The target is a protein from Chitinophagia that contains a peptidase S24/S26A/S26B/S26C domain, and the sequence used here may cover just one domain of it.

Target sequence: MSYPTRTVRTIPFFDMSVQAGFPSPANDYLEERLNLNDLLINHPESTFLVRCTGDSMLNAFIPPTCLLLVDRSVKAQNGDIVLAHLNGEFTVKYLQRNDFKCRLLSGNKKYPDIEVTPEMELVVWGVVTKIISDPKER

The binder is a minibinder of 72 residues.

Starting binder sequence: SKADELLELIIEFLKKYYSEEQVEILYNLAAANPEYPLDSPKDVYRNFSIGVAMMNKGIAEELKKLYEEFEQ

The two are predicted to dock like this:
């Protein structure tokens, strides 16, 4: 019994910002159909989803239960939101890193920032490239 | 190299628990970031251990035992 091939779904895309101020005679050409994987994912072989379970990044628009696209292959830069592995635990934080210091900053003032020392086992596992949340918020 | 020897052992280990597709995913994640290359046995273990821990902490503990035996 052969396994059925699943078709990748596409959805119509309308660039509504082009339509916002004026009727455009080119409205029809602005419709295209997009595969969400192609739209959202630059590096499929190094990108994965994680679900956020805490609220330490709430003010970064990462509420509990949202999904994060994380790209393992992206070189993390200062200010990026990263999935970090620190002392055996995964956490999602802002990365503050320059020649003099490395800190993991929370996007919620209820939680302390973490100064990363050489004794800590930090691996910046990947960069958060997209945040997918349910607008039913909590 | 010792890194290549451990990599081969880890792949063989992972095949006991995961499908070929899952092992490919774990390998791709382990190898994806040039800032964390697979240059030494410690590097190889670190990257695979973190990737496996995303899926199953119990299997990551078994992988730790394999690494500890390798280093003896």
């Amino acid at each position: 019994m052969s396994y059925p091939t699943r078709t990748v779904r596409t959805i119509p895309f309308f660039d509504m910002s082009v339509q916002a101020g004026f009727p455009s005679p080119a409205n029809d050409y602005l419709e295209e159909r997009l595969n969400l994987n192609d739209l959202l994912i630059n590096h499929p072989e190094s990108t994965f989803l994680v679900r956020c379970t805490g609220d330490s990044m709430l003010n970064a628009f990462i509420p509990p239960t949202c999904l994060l696209l994380v790209d393992r292959s992206v070189k993390a830069q200062n200010g990026d939101i990263v999935l970090a592995h620190l002392n055996g635990e995964f956490t999602v934080k802002y990365l503050q890193r320059n020649d003099f210091k490395c800190r993991l900053l929370s996007g919620n003032k209820k939680y302390p920032d973490i100064e990363v020392t050489p004794e800590m086992e930090l691996v910046v596992w990947g960069v958060v490239t997209k945040i997918i949340s349910d607008p039913k918020e909590r | 190299s010792k890194a290549d020897e451990l990599l081969e052992l880890i792949i063989e280990f992972l095949k006991k628990y995961y499908s070929e597709e899952q092992v490919e995913i774990l390998y791709n994640l382990a190898a994806a970031n040039p800032e964390y290359p697979l240059d030494s046995p410690k590097d190889v273990y670190r990257n695979f251990s973190i990737g496996v821990a995303m899926m199953n902490k119990g299997i990551a503990e078994e992988l730790k035992k394999l690494y500890e035996e390798f280093e003896q």

The site on the target combines strands and loops. The strands present nonpolar F48, F90, V123, V124 and W125, along with H85, E89 and R97. The loops supply E45, S46, the stretch from R72 to K75, G88, E121 and L122. The starting binder meets this surface with its second helix, its third helix and the loop between them.

All structures and binding outcomes here are predictions from a model, and none comes from an experiment. Each mutant carries one or two replacements in the binder and is compared with the running best, which at first is the starting design.

## Mutant 1: L29F/N33I

Binder L29, in the second helix, rests against target S46, F48 and R72, and its backbone hydrogen-bonds to R72. Binder N33, in the following loop, lies against R72 and bonds to its backbone.

The mutant is predicted to bind much worse, and the model cannot place it on the target with confidence. Phenylalanine may be too bulky at 29, and isoleucine cannot make asparagine's side-chain hydrogen bond, but the two effects cannot be separated. The starting design stays.

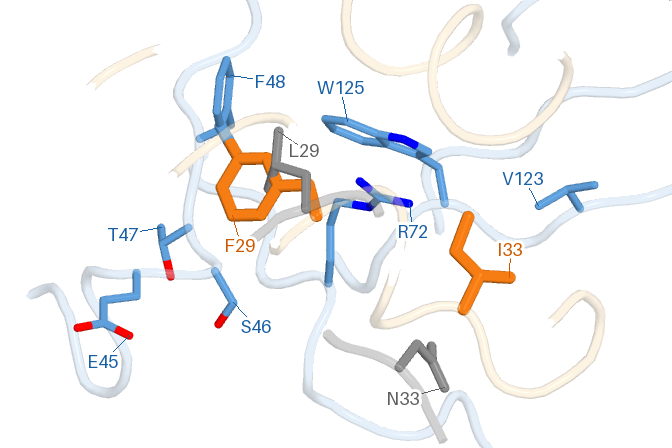
L29F/N33I near target S46, F48 and R72, with old side chains in gray, new ones in orange and target residues in blue. These views use one predicted model apiece and draw its polar contacts as dashes; the discussion ignores those that don't recur across predictions.

## Mutant 2: A30V/N33S

Binder A30, in the second helix, only grazes target R72, while N33 bonds to that arginine's backbone.

Predicted binding is much better, and this mutant becomes the running best. The backbone of V30 now hydrogen-bonds to R72, whereas S33 hardly reaches it. Binder A32 gains contact with target S46, and binder P34 with S73 and K75, although binder L29 loses its packing on R72 and binder E35 its packing on K75. The helix end and loop seem to settle into a better fit, with neither replacement clearly responsible. The asparagine's hydrogen bond is evidently dispensable in this combination.

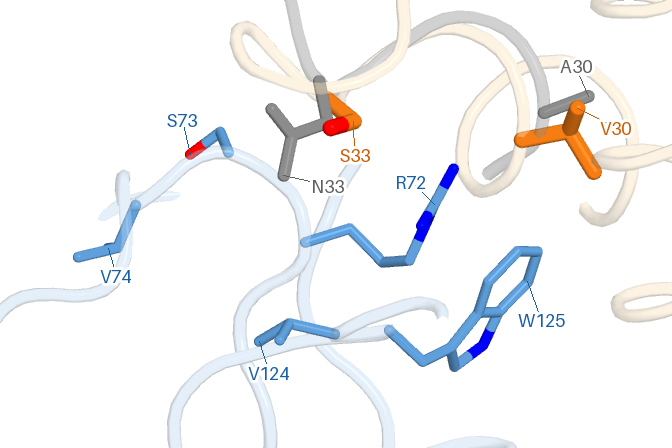
A30V/N33S beside target R72, S73 and W125.

## Mutant 3: Y36M

Binder Y36 reaches from the loop to lie on target V123 and V124 and hydrogen-bond to the V124 backbone.

With methionine here, the design is predicted to bind worse and is set aside. M36 keeps only the V123 contact, and a new bond from binder E35 to the backbone of target A76 does not make up the difference. Tyrosine probably suits this strand because it offers both a ring for packing and a hydroxyl for the backbone.

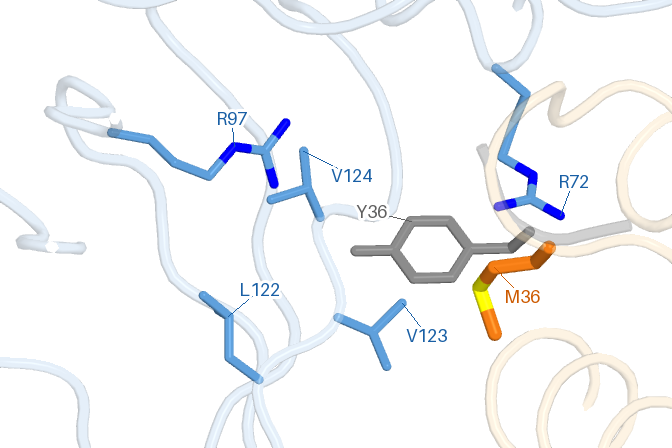
Y36M beside target L122, V123 and V124.

## Mutant 4: L29M/P34H

In the running best, binder L29 sits on target S46 and F48, and loop residue P34 lies against target S73 and K75.

The pair is predicted to bind much worse, with no reliable pose, and is dropped. Methionine is more flexible than leucine, and histidine removes proline's restraint on the loop. Either could loosen the fit.

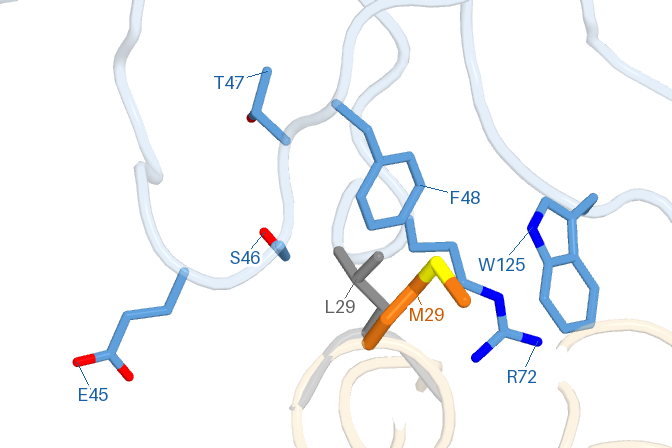
L29M near target S46, F48 and R72.

## Mutant 5: P34R

This time binder P34, with its contacts to target S73 and K75, is replaced alone.

The prediction is for worse binding, so proline stays. R34 merely brushes target R72 and S73. A compact, rigid ring likely fits this loop better than a long side chain that brings positive charge close to target R72 and K75.

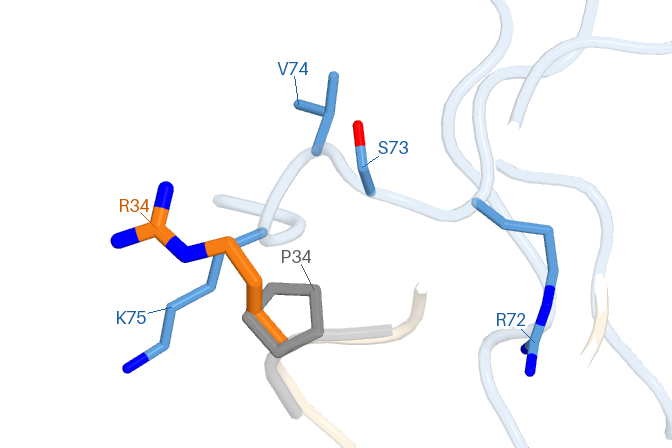
P34R beside the target loop from R72 to K75.

## Mutant 6: A32N

Binder A32, at the end of the second helix, nestles against target S46, R72 and S73.

This mutant is predicted to bind worse and is not kept. N32 retains S46 and forms a backbone-to-backbone hydrogen bond with S73, and binder N28 picks up target E45, but the packing on R72 and S73 is gone. The spot may be too tight for a larger polar group, even with a hydrogen bond gained.

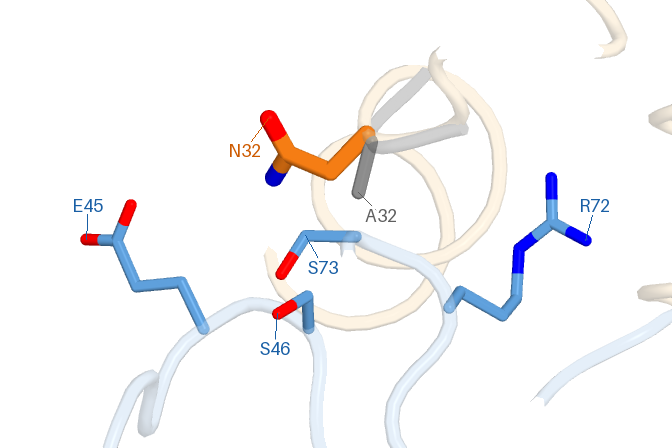
A32N among target E45, S46, R72 and S73.

## Mutant 7: L29F/V30K

Binder L29 touches target S46 and F48, and both it and V30 hydrogen-bond to target R72 through their backbones.

Much worse binding is predicted, no convincing pose emerges, and the running best stands. Both mutants containing F29 have now lost their pose, which casts suspicion on the ring. However, a lysine beside the positively charged R72 could be harmful in its own right.

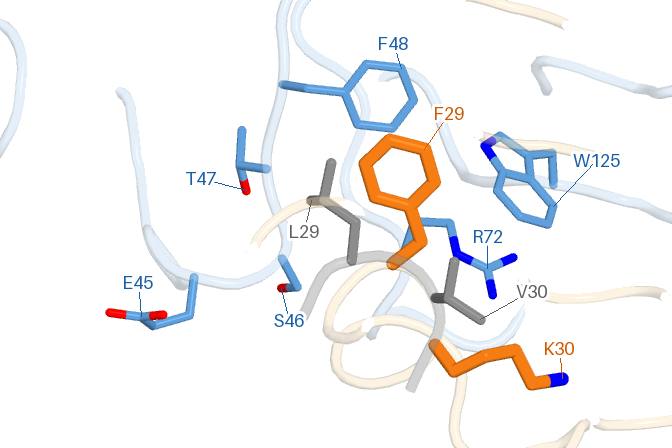
L29F/V30K laid onto the earlier design's pose, near target F48, R72 and W125.

## Mutant 8: I50W

Binder I50, in the third helix, fits among target H85, F90, V123 and W125.

Tryptophan here is predicted to bind much worse, leaving the model unsure where the binder sits, so I50 is retained. As this is a single replacement, the lesson is clearer. The patch is largely nonpolar, but it probably lacks room for a rigid double ring.

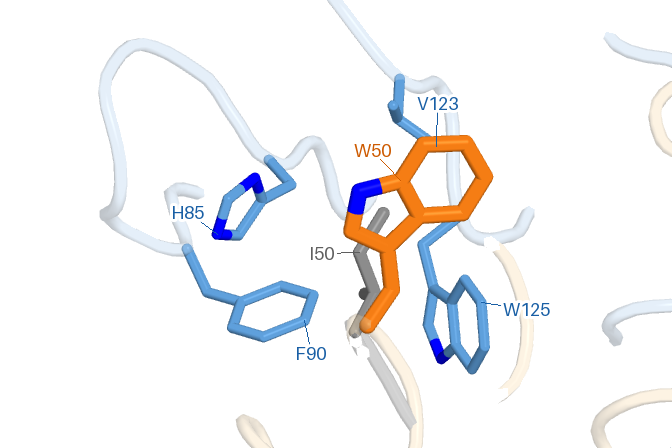
I50W among target H85, F90, V123 and W125.

## Mutant 9: A32E

Binder A32, which packs against target S46, R72 and S73, now becomes an acidic residue.

The design is predicted to bind worse, and alanine stays. Glutamate might seem a natural partner for R72, yet E32 forms no salt bridge, scarcely touches the arginine and loses S46 and S73. As with asparagine, the likely trouble is size or polarity where a methyl group fits closely.

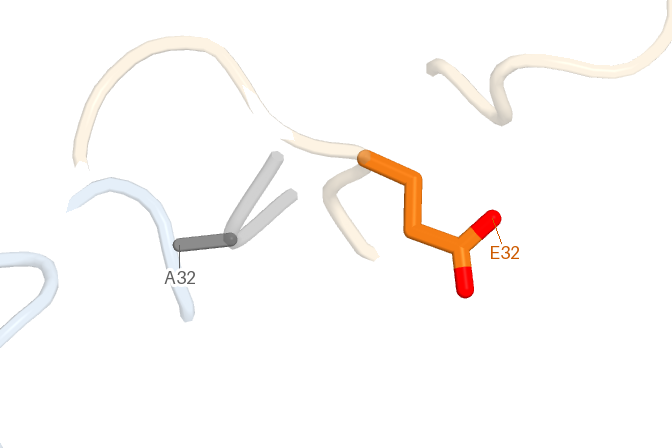
A32E, with the old binder laid onto the new pose and no target residue near enough to draw.

## Mutant 10: A32R/E35M

Binder A32 lies against target S46, R72 and S73, while E35 in the loop forms a salt bridge with target R97.

Together the replacements are predicted to bind much worse and are discarded. R32 finds no lasting contact, and M35 trades the salt bridge for packing on target V74 and K75. Binder V30 gains target W125 and binder S33 packs and bonds with R72, but binder P34 loses K75. Losing both the close alanine fit and the charge pair plausibly outweighs the gains.

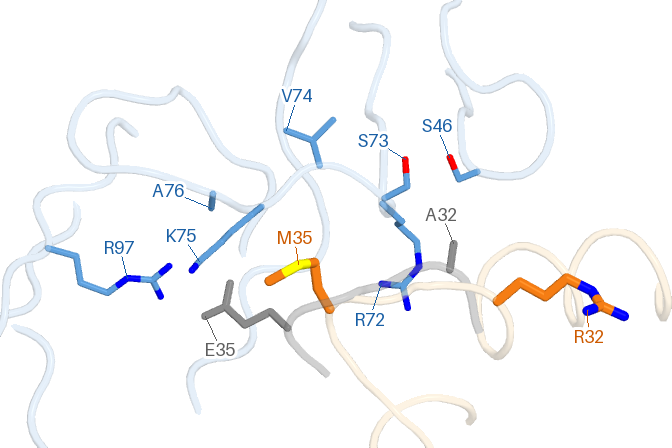
A32R/E35M near target S46, R72, V74, K75 and R97.

## Mutant 11: N47V

Binder N47, in the third helix, makes only glancing contact with target R72 and W125.

The model predicts much worse binding, so the replacement is not adopted. V47 does pack on W125, but binder Y36 loses its packing and hydrogen bond with target V124. A branched nonpolar side chain here may shift the binder enough to unseat the tyrosine, showing how a local gain can carry a cost elsewhere.

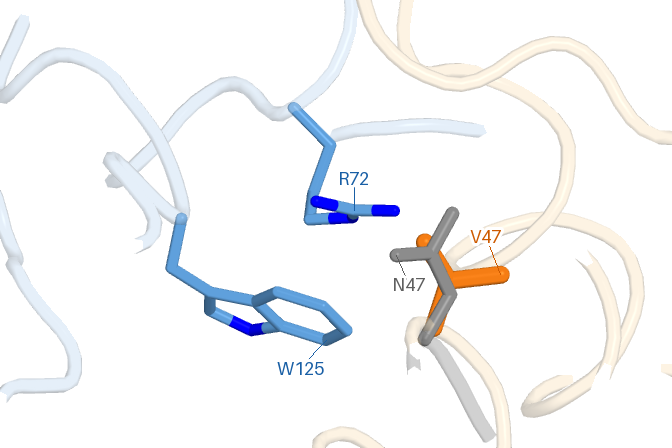
N47V beside target R72 and W125.

## Mutant 12: L29Q/I50Y

Both old binder residues cover nonpolar surface: L29 lies on target F48 as well as S46, and I50 on target H85, F90, V123 and W125.

This mutant is predicted to bind much worse, has no trustworthy pose and is dropped. Glutamine puts a polar amide against F48, and tyrosine may crowd position 50 as tryptophan seemed to. The share of each is unknown.

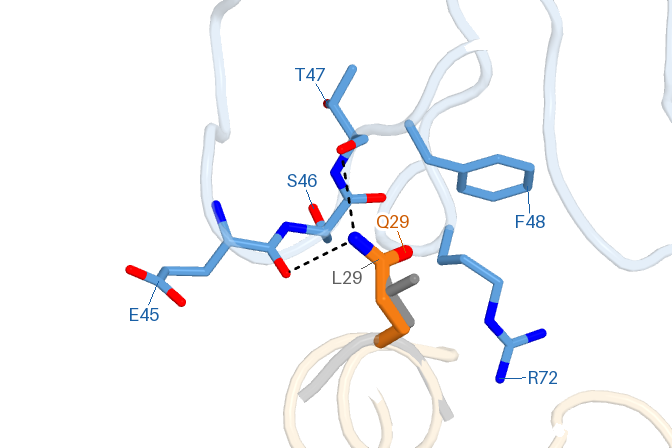
L29Q near target S46, F48 and R72.

## Mutant 13: L29I

Binder L29, on target S46 and F48 with its backbone bonded to R72, is exchanged for an isomer that branches closer to the backbone.

Isoleucine is predicted to bind better and joins the running best. I29 keeps F48 and the hydrogen bond, and packs on R72 in place of S46. Nearby, binder V30 gains target W125, S33 gains target R72, and P34 gains target V74. With size and nonpolar character unchanged, the new shape probably lets this whole segment sit closer.

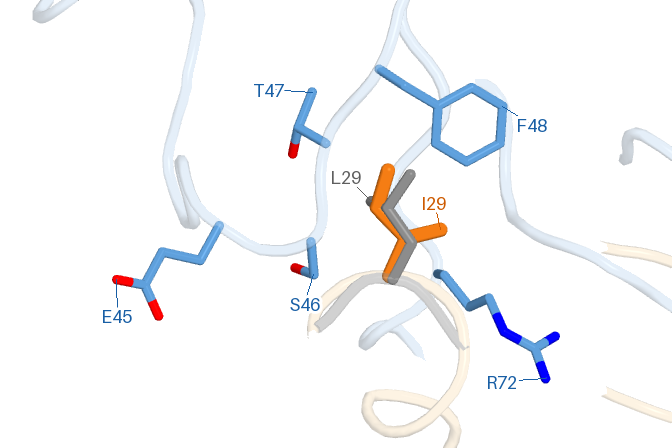
L29I near target S46, F48 and R72.

## Mutant 14: N47Q/A53K

In the updated running best, binder N47 hydrogen-bonds to target R72. Binder A53, further along the third helix, is only just in reach of target F90.

The pair is predicted to bind better and is carried forward. Q47 preserves the bond to R72. K53 lies along F90 and hydrogen-bonds to target H85 and the G88 backbone, while binder R46 gains a bond to the backbone of target E121. Lysine's hydrocarbon stem and charged tip appear well matched to a ring bordered by polar groups, though neither replacement is tested alone.

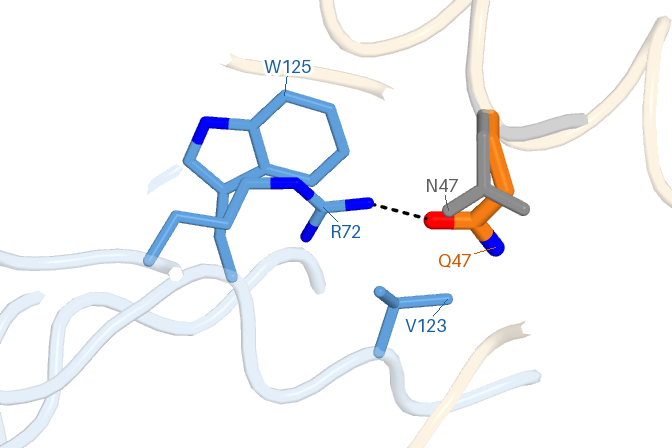
N47Q near target R72, V123 and W125.

## Mutant 15: E35Y/R46S

Binder E35 forms a salt bridge with target R97. Binder R46, in the third helix, forms one with target E121 and also bonds to its backbone.

Predicted binding becomes much worse, and both charged residues stay. Y35 packs on target K75 and bonds to the A76 backbone, but the binder's new S46 holds no steady contact. Binder Y36 also loses its hold on target V124, and binder S33 its packing on R72. The salt bridges may help position the loop as well as attract the target.

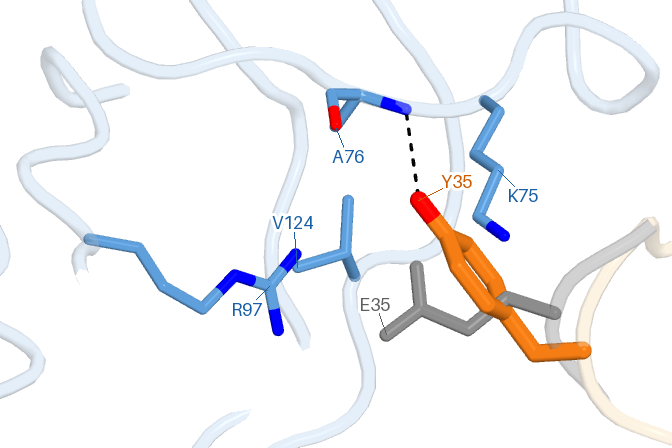
E35Y near target K75, A76, R97 and V124.

## Mutant 16: F48W

The binder's own F48, in the third helix, has no consistent contact with the target.

Enlarging it is predicted to make binding much worse, so it is left as it was. W48 does not engage the target either, yet binder S33 loses target R72, E35 loses its bridge to target R97, and Y36 loses target V123. The effect appears indirect, perhaps through disturbed packing inside the binder that moves the loop.

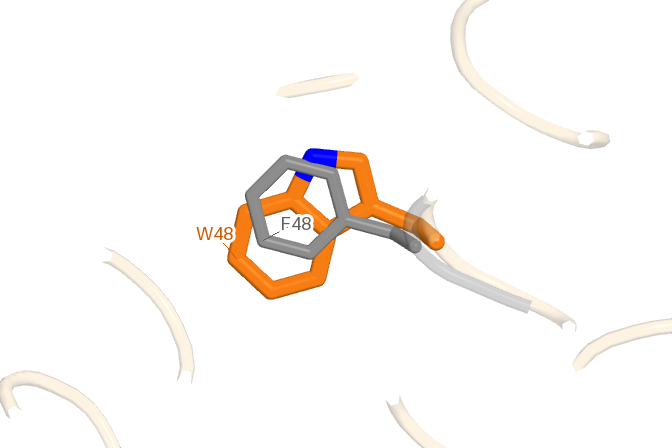
Binder F48W, with no target residue near enough to draw.

## Mutant 17: I50M/K57A

Binder I50 contacts target H85, F90, V123 and W125, and K57, in the fourth helix, forms a salt bridge with target E89.

The mutant is predicted to bind much worse and is not kept. M50 loses F90 while retaining the other neighbors, and A57 no longer holds the target. Binder E35 gains packing on target K75. Poorer filling of the patch, the missing charge pair or both could explain the result.

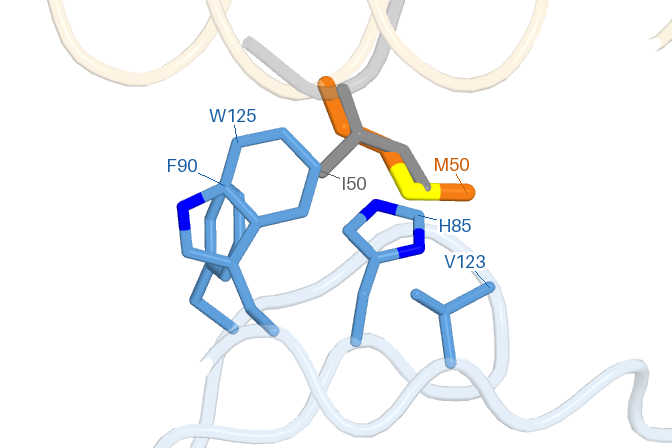
I50M among target H85, F90, V123 and W125.

## What this target wants from a binder

The best design overall is mutant 14, which carries L29I/A30V/N33S/N47Q/A53K relative to the start. It is predicted to bind much better than the starting design, with a confidently modelled interface.

Final binder sequence: SKADELLELIIEFLKKYYSEEQVEILYNIVAASPEYPLDSPKDVYRQFSIGVKMMNKGIAEELKKLYEEFEQ

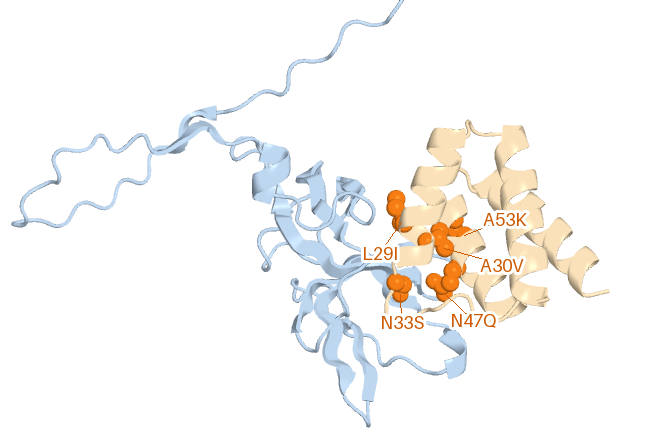
The final complex, with the target in pale blue, the binder in pale orange and side chains that differ from the start as orange spheres.

The predictions favor medium-sized nonpolar side chains on the target's aromatic surface. Binder I29 covers target F48, V30 touches W125, and I50 sits among H85, F90, V123 and W125. Binder M54, never varied here, spans F48, F90 and W125.

Along the target loop from R72 to K75, the predictions favor compact residues: alanine at binder position 32, serine at 33 (introduced together with V30) and proline at 34. Target R72 is a hub for hydrogen bonds, from the binder backbone at 29 and 30 and from an amide side chain at 47. Binder position 36 does best with tyrosine, which both packs on the target strand and bonds to V124.

Around this core, the favored design pairs binder E35 with target R97, binder R46 with target E121 and binder K57 with target E89, while binder K53 reaches target H85, G88 and F90. These residues were only changed in double mutants, so their individual worth is uncertain.

The predictions argue against tryptophan at binder positions 48 and 50, larger polar side chains at 32, arginine at 34, methionine at 36 and valine at 47. With less certainty, they also discourage phenylalanine, methionine or glutamine at 29, tyrosine or methionine at 50, and removal of the salt bridges. A new contact is expected to help mainly when the existing ones survive it.